Nanobody design against a Pedobacter antarcticus response regulatory domain

An arginine stood out among the leucine, isoleucines and tyrosines of a largely helical patch on the target, a response regulatory domain-containing protein from Pedobacter antarcticus. The binder was a 116-residue nanobody (VHH), numbered here sequentially rather than by an antibody scheme. Every structure and binding effect below was computed, not measured.

Target sequence: MKSTTTLNIVIVDDNLIYQRIISYSLKQNSYNILFQAENGQDCLDQLRQSVVLPHLIILDLDMPVMNGYDTAIHLKASWPAIKIIAYSSTEDPKAFQKIMANGADHFVSKGNDIQELIRKIAQLIIPEVNENIQNGWRKV

Starting nanobody: EVKLVESGGGLVQPGGSLRLSCAASGSISSFMFIGWYRQTPGKQRDLVADIIADGDKYYGDSVKGRFTISRDNTKNTVYLQMNSLKPEDTAVYYCYGVDFGLNEYWGQGTQVTVSS

This is the structural model for those sequences.
């Protein structure tokens, strides 16, 4: 089912190459990028000032200032309706368990195929395809 | 495999200008994006500027208004025009690209030194 509503997505990643890779790929799939942040603190600061909330945050784990694990805790405390996909190349074998416990909805490993991330975004949204978007994220 | 080769670095006085060139051994229209990073000794590489396949350009905050990125697809070359150079622009400048398969390509770097 095609939707006429544009999804608003935030990218949080301290790696500017990956911000560019992700932003290009999101635009090619008709997603809107609400803003980009270089770490968790920057993300939270921009959310507090934003009148529009994202449907989804793509969240890196290993970042300076505030890492993705701490960021997820704050996001779920303050904006529990925002979906979180952790997108990381971390080698920490406990990363999945940690971030899922902190409230992430999915975990995707960085790699050579950005389409895994795109598929997870679609999976997160498509099961609710018959519902209207509420509070800055889409329910369809 | 595509190779990226930088040229145009050198020594320049504060307030001066330089133009960097990045020659690709293959078509630069095949890149998702291509551009420039720089590295000061002891620091991580910073994104200076890039240009994506659609032609949109991005500039790092410290260089906005002073640097201009451009490309010539017929020569498979990307340029960085650097104006109003400051001592803090001193770095090794790397040409950098990512293709649609997410393969990364780096040049070997060219030194830019801004000093009186």
């Amino acid at each position: 089912m095609k939707s006429t509503t544009t999804l608003n997505i935030v990218i949080v990643d301290d790696n500017l190459i990956y911000q560019r890779i992700i932003s290009y790929s999101l635009k090619q799939n008709s997603y809107n990028i609400l803003f980009q942040a270089e770490n968790g603190q920057d993300c939270l600061d921009q959310l507090r000032q934003s009148v529009v909330l994202p449907h989804l945050i793509i969240l890196d784990l290993d970042m300076p200032v505030m890492n993705g694990y701490d960021t997820a805790i704050h996001l779920k405390a303050s904006w529990p309706a925002i979906k979180i996909i952790a997108y990381s190349s971390t080698e920490d074998p406990k990363a999945f368990q940690k971030i899922m416990a902190n409230g992430a909805d999915h975990f995707v490993s960085k790699g050579n195929d950005i389409q895994e991330l795109i598929r997870k975004i679609a999976q997160l949204i498509i099961p609710e395809v018959n519902e209207n978007i509420q509070n800055g994220w889409r329910k369809v | 495999e595509v190779k990226l080769v930088e040229s145009g670095g050198g020594l320049v006085q504060p307030g001066g200008s330089l133009r960097l060139s990045c020659a690709a051994s293959g078509s630069i229209s095949s890149f998702m994006f291509i551009g420039w990073y720089r590295q000061t000794p002891g620091k991580q590489r910073d994104l200076v500027a890039d240009i994506i396949a659609d032609g949109d350009k991005y500039y790092g905050d410290s260089v906005k208004g002073r640097f201009t990125i451009s490309r010539d697809n017929t020569k498979n070359t990307v340029y960085l025009q650097m104006n109003s150079l400051k001592p803090e622009d001193t770095a090794v400048y790397y040409c950098y690209g990512v293709d649609f398969g997410l393969n990364e390509y780096w040049g070997q770097g060219t030194q830019v030194t801004v000093s009186s």

In the starting model, the binder's Asp50 formed a salt bridge with that arginine, Arg20. The binder's Met32, Phe33, Val98 and Leu102 gathered around target Ile21, while Met32, Ile52 and Phe100 lay against target Tyr24. Framework residues Tyr37 and Leu47 covered target Ile17 and Leu16. In each round a script mutated the working design, the best so far, which began as this nanobody.

In round 1, Phe33 to Ile (CDR1) and Tyr96 to Val (CDR3) were predicted to leave the association with the target essentially unaltered. Ile33 kept the phenylalanine's contacts with target Arg20 and Ile21 and added Ile17, which the shorter Val96 no longer reached. Elsewhere, binder Asp56 gained a salt bridge to Arg20 and Phe100 left target Tyr24. Gains and losses may have cancelled, and the working design was unchanged.

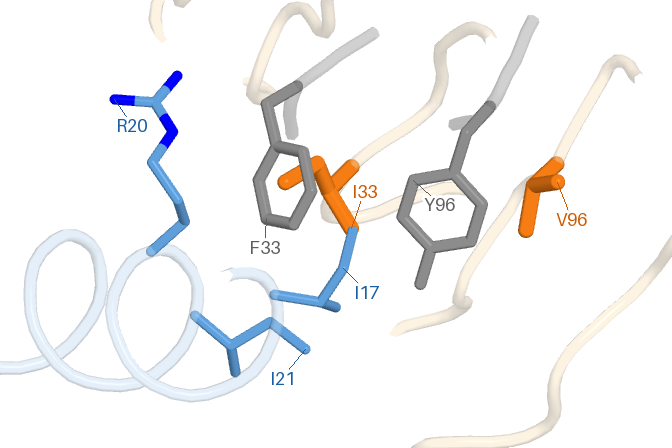
Phe33 to Ile and Tyr96 to Val beside target Ile17, Arg20 and Ile21, with old side chains gray, new ones orange and target residues blue. Each close-up shows one of several predicted models, with close polar atoms joined by dashes; some don't hold up in repeat predictions, and the text doesn't count them.

With Asp50 to Thr (CDR2) and Tyr96 to Trp in round 2, predicted binding went down sharply. The variant could not be placed reliably on the target and was dropped. Threonine lacks the charge that paired Asp50 with target Arg20, and tryptophan may have been too bulky where Tyr96 met target Ile17.

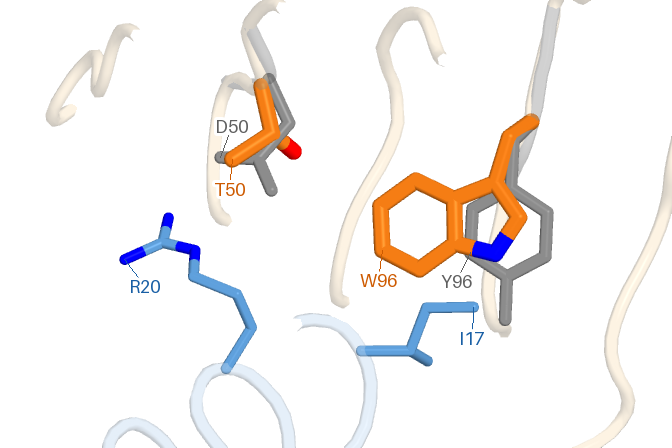
Asp50 to Thr and Tyr96 to Trp, laid onto the earlier design's pose near target Ile17 and Arg20.

Round 3, Ile52 to Tyr (CDR2) with Val98 to Lys (CDR3), was likely detrimental to binding and was not kept. Its pose was uncertain, so only the old contacts offered clues. Ile52 had rested on target Tyr24, where a ring might not fit. Val98 had touched target Ile21, a nonpolar neighbour offering nothing to offset a lysine's charge.

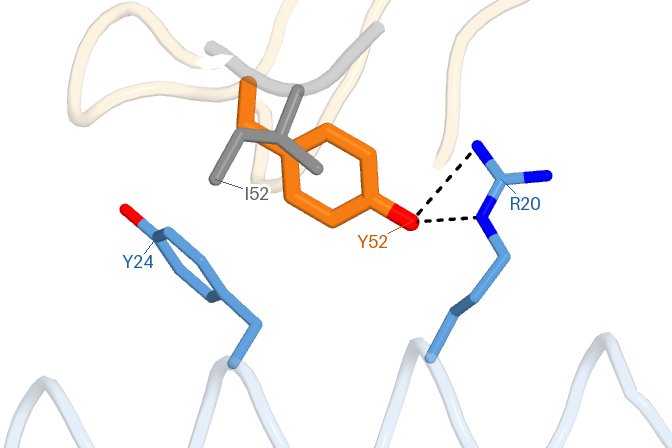
Ile52 to Tyr beside target Arg20 and Tyr24.

Relative to the working design, Phe33 to Leu and Leu102 to Tyr (CDR3) in round 4 weakened the predicted association. No dependable complex emerged, and the pair was discarded. Leucine kept position 33 hydrophobic for target Arg20 and Ile21. Tyrosine may have crowded the space Leu102 had occupied among target Ile21, Asn112 and Ile114.

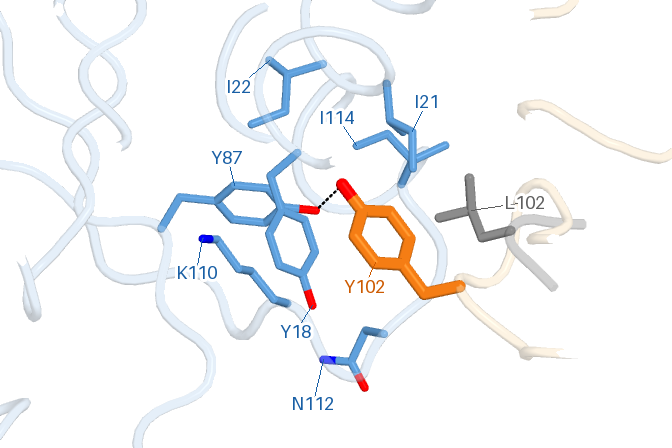
Leu102 to Tyr among target residues including Tyr18, Ile21, Asn112 and Ile114.

When round 5 made Phe33 to Ile and Asp50 to Tyr, modelled binding fell steeply. The variant had no trustworthy pose and was set aside. Ile33 had been tolerated in round 1, albeit with a different partner, so suspicion fell on replacing the acid facing target Arg20 with a large neutral ring.

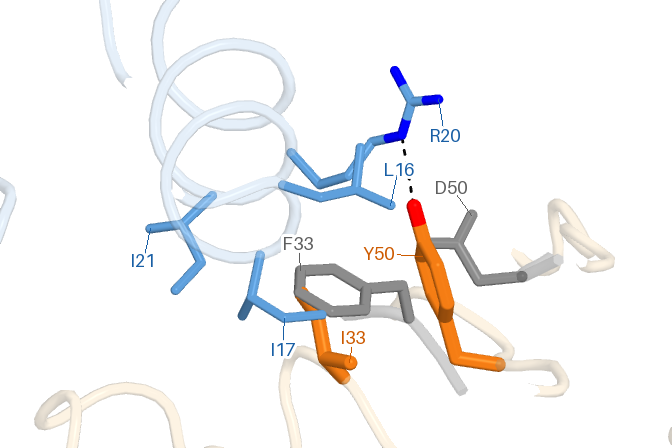
Phe33 to Ile and Asp50 to Tyr near target Leu16, Ile17, Arg20 and Ile21.

Phe33 to Ile with Asp50 to Gly, in round 6, was likely very detrimental to binding. This variant also lacked a credible pose and was dropped. Glycine adds no bulk, so crowding could hardly explain every setback at position 50. The missing salt bridge to target Arg20 was the simpler reading.

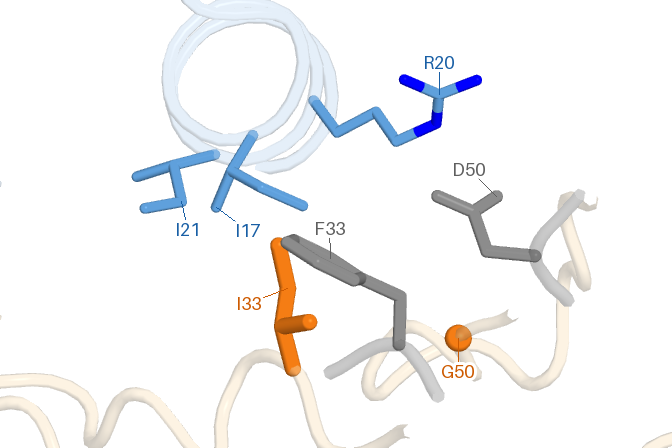
Phe33 to Ile and Asp50 to Gly near target Ile17, Arg20 and Ile21.

In round 7, Gly101 to Ser and Glu104 to Gln, both in CDR3, strengthened the predicted association. Gly101 had only grazed target Asn112, and Ser101 made no lasting contact. Glu104 had not engaged the target, whereas Gln104 settled against Ile17. A neutral amide is plausibly easier than a carboxylate to place beside a hydrocarbon side chain, though the mutations were not tested separately. Both entered the working design.

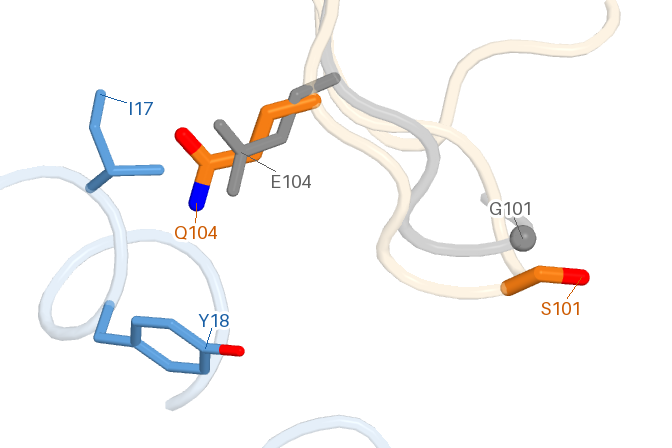
Glu104 to Gln and Gly101 to Ser, shown with target Ile17 and Tyr18.

With Met32 to Ile and Phe33 to Asp in round 8, computed binding dropped a long way. The complex was too uncertain to read, and neither CDR1 mutation was retained. Met32 had spanned target Ile21 and Tyr24, which a shorter, branched residue might not manage. Aspartate could in principle pair with target Arg20, but it removed the hydrophobic surface that Phe33 had offered Ile21.

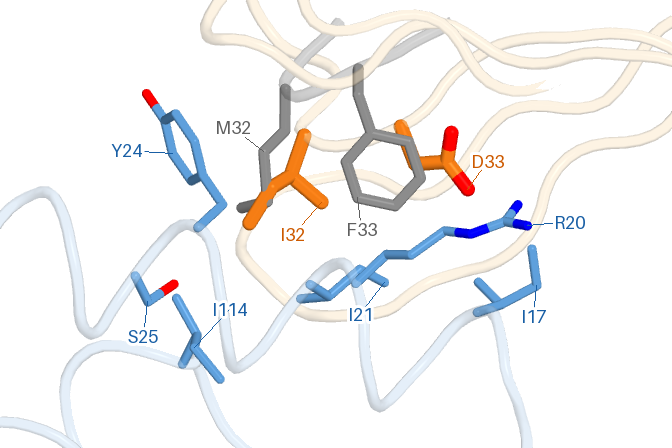
Met32 to Ile and Phe33 to Asp with target residues including Arg20, Ile21 and Tyr24.

Round 9 combined Asp50 to Thr with Val98 to Gly and was expected to be strongly detrimental to binding. The variant found no convincing placement and was discarded. It gave up both the charge facing target Arg20 and the side chain touching target Ile21, and either loss could have contributed.

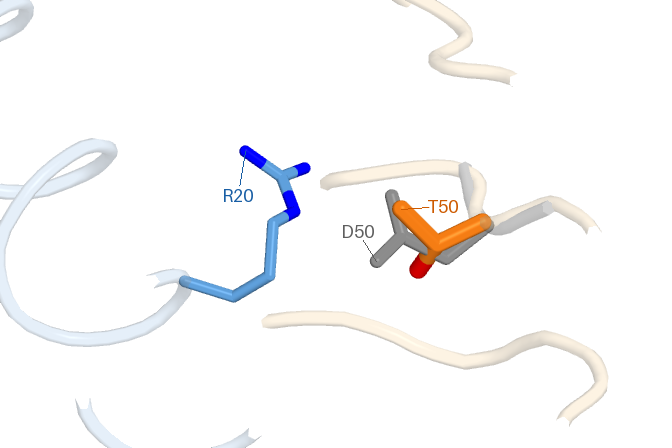
Asp50 to Thr, laid onto the earlier design's pose beside target Arg20.

Relative to the working design, Asp50 to Phe and Phe100 to Ile (CDR3) in round 10 greatly weakened the modelled association. The pose was again unreliable, and the pair was not kept. Isoleucine removed the ring that had lain on target Tyr24, but its effect could not be separated from losing the salt bridge to Arg20.

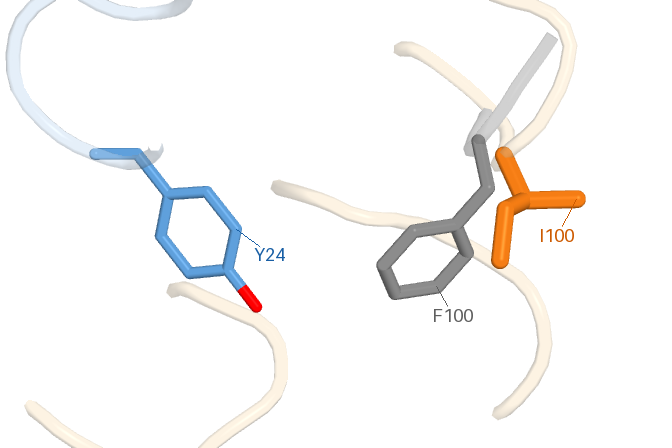
Phe100 to Ile, laid onto the earlier design's pose beside target Tyr24.

When round 11 made Ile52 to Glu and Leu102 to Thr, predicted binding went up substantially. Ile52 had simply leaned on target Tyr24. Glu52 kept that contact, lay along Arg20, and formed salt bridges with target Arg20 and Lys27. Leu102 had touched target Ile21 and Asn112, while Thr102 touched Ile21 and Ile114 and hydrogen-bonded to the backbone of Gly111 and Asn112.

Each new residue thus combined nonpolar contact with a polar interaction, which probably explained the gain, although their shares were unknown. Both were carried forward.

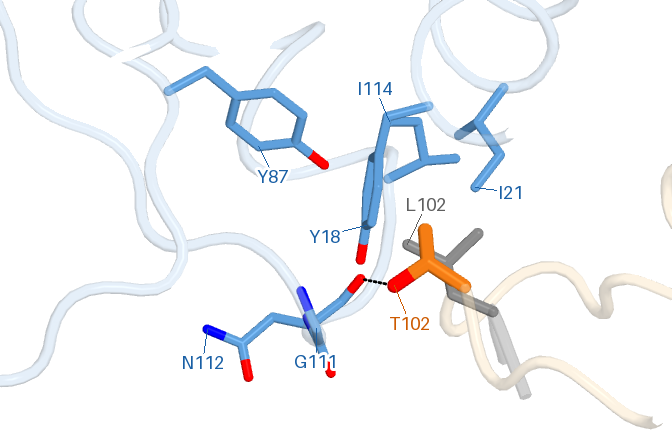
Leu102 to Thr with target residues including Ile21, Gly111, Asn112 and Ile114.

Phe33 to Leu with Asp56 to Gly (CDR2), in round 12, was likely beneficial for binding, and both joined the working design. Leu33 held on to target Arg20 and Ile21 but gave up the phenylalanine's contact with Tyr24. Position 56 had no persistent target contact before or after, so the contacts did not explain the gain. Leu33 had also appeared in round 4, which suggested that Tyr102 or the different background lay behind that earlier decline.

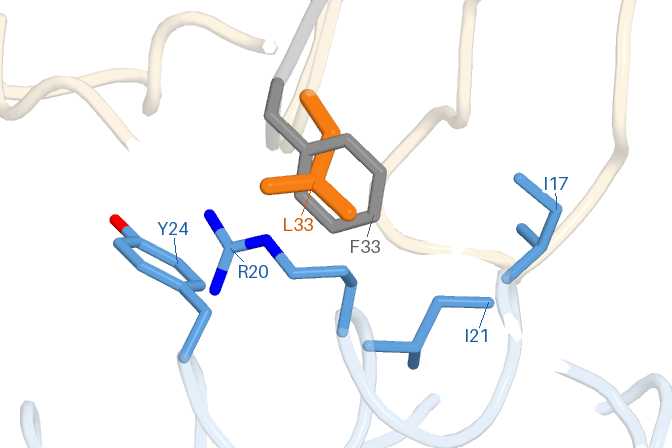
Phe33 to Leu beside target Ile17, Arg20, Ile21 and Tyr24.

In round 13, Glu52 to Ser and Thr102 to Asp were predicted to weaken the association severely. Ser52 still touched target Tyr24 but lost the salt bridge to Arg20. Asp102 hydrogen-bonded to target Tyr18 and the Gly111 backbone, abandoning the threonine's hold on the Asn112 backbone and Ile114. Binder Met32 also left Ile114, and Phe100 lost the backbone-to-backbone hydrogen bond it had by then formed with that residue. The new hydrogen bonds apparently could not compensate, and the variant was dropped.

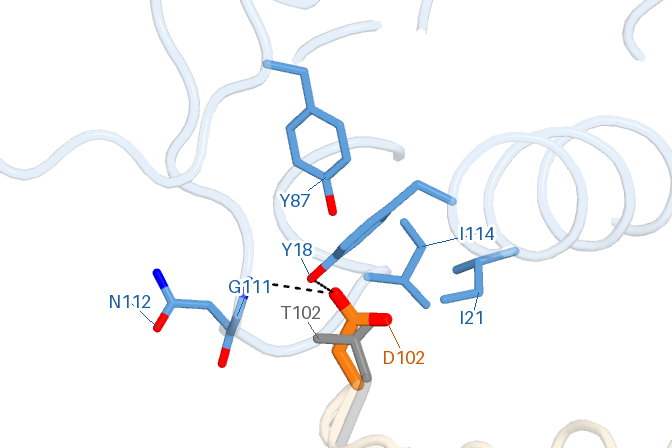
Thr102 to Asp with target residues including Tyr18, Gly111, Asn112 and Ile114.

With Leu33 to Pro and Phe100 to Asn in round 14, predicted binding fell heavily. No reliable pose was obtained, and the working design stood. Proline may have distorted the backbone where Leu33 met target Arg20 and Ile21. Asparagine could in principle keep the backbone bond to target Ile114, but offered Tyr24 little hydrophobic surface.

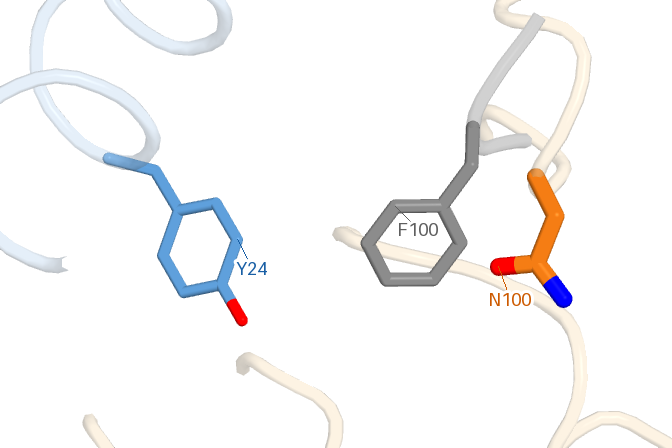
Phe100 to Asn, laid onto the earlier design's pose beside target Tyr24.

Round 15, Asp54 to Asn with Tyr58 to Ala in CDR2, was likely highly detrimental to binding and was not adopted. Asp54 had hydrogen-bonded to target Gln28, whereas Asn54 only brushed Gln28 and Tyr24. Tyr58 had lain against target Arg20, which alanine scarcely reached, and binder Leu47 lost its Arg20 contact too. The arginine seemed to benefit from being flanked as well as charge-paired, though the lost hydrogen bond may also have mattered.

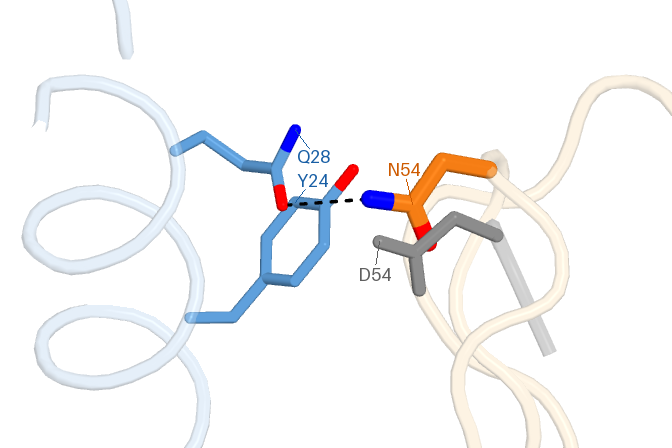
Asp54 to Asn beside target Tyr24 and Gln28.

Relative to the working design, Tyr58 to Glu and Thr102 to Ile in round 16 markedly weakened the computed association. Glu58 touched target Arg20 without forming a salt bridge, and Leu47 again lost contact with it. Ile102, which has no hydroxyl, lay against target Tyr18 and Ile21 instead of engaging the Asn112 backbone and Ile114. The backbone bond from binder Phe100 to Ile114 vanished, as in round 13, hinting that threonine helped seat CDR3 on this target loop. The pair was discarded.

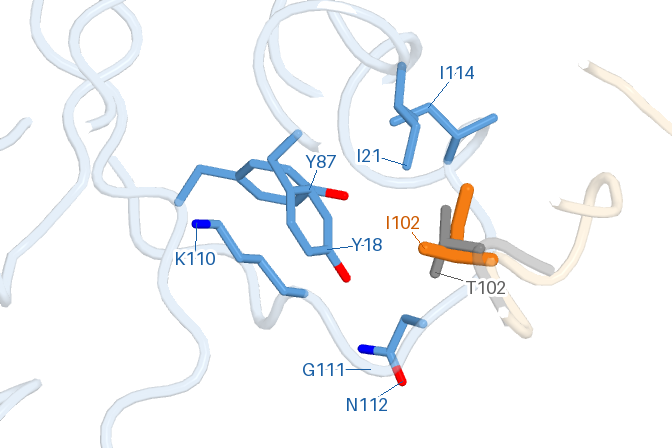
Thr102 to Ile with target residues including Tyr18, Ile21, Asn112 and Ile114.

When round 17 made Asp50 to Glu and Ala53 to Gly (CDR2), modelled binding went down. Glu50 preserved the salt bridge and also lay along target Arg20. Gly53, like the alanine, merely skimmed target Tyr24, and binder Asp54 gained a backbone hydrogen bond with that residue. These contacts did not account for the decline, though a longer acid or a looser loop might have. Neither mutation was kept.

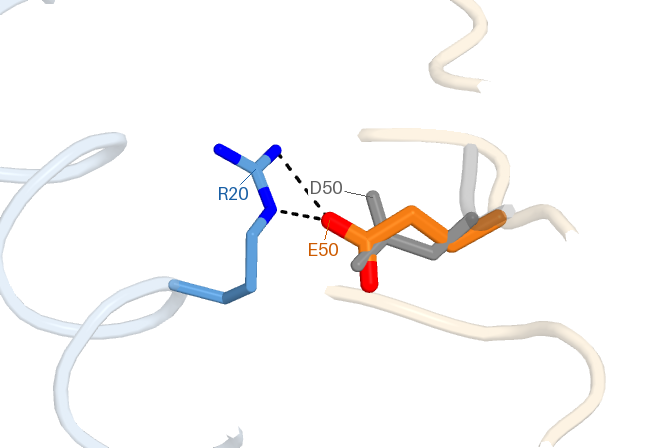
Asp50 to Glu beside target Arg20.

The best design overall came from round 12 and carried Phe33 to Leu, Ile52 to Glu, Asp56 to Gly, Gly101 to Ser, Leu102 to Thr and Glu104 to Gln. Its interface was modelled with confidence, and it was predicted to bind far better than the starting nanobody.

Final sequence: EVKLVESGGGLVQPGGSLRLSCAASGSISSFMLIGWYRQTPGKQRDLVADIEADGGKYYGDSVKGRFTISRDNTKNTVYLQMNSLKPEDTAVYYCYGVDFSTNQYWGQGTQVTVSS

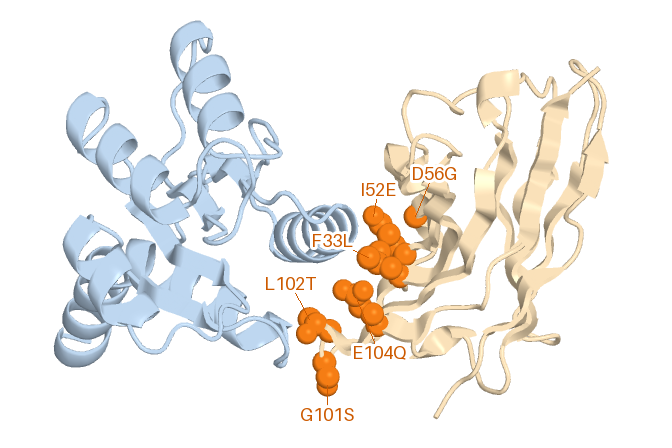
The whole final complex, with the target pale blue, the binder pale orange and side chains that differ from the start as orange spheres.

Because mutations came in pairs, the lessons about single positions remained inferences. At target Arg20, the predictions favored acids at binder positions 50 and 52, with Leu33, Leu47 and Tyr58 flanking the arginine. Around target Ile21 and Tyr24 they favored hydrophobic side chains, namely Met32, Leu33, Val98 and Phe100. Target Ile17 was covered by binder Tyr37, Tyr96, Trp106 and a neutral Gln104, and target Gln28 took a hydrogen bond from Asp54. At position 102 they favored threonine, small enough to fit and able both to bond to the target's Asn112 backbone and to touch Ile114, alongside Phe100's backbone bond.

The changes to avoid, on these predictions, began with any neutral residue at binder position 50, which always accompanied a large loss. Also disfavored were variants with charge or proline in the hydrophobic group at 33 and 98, a glycine at 98, no aromatic ring at 58 or 100, or tyrosine, isoleucine or aspartate at 102.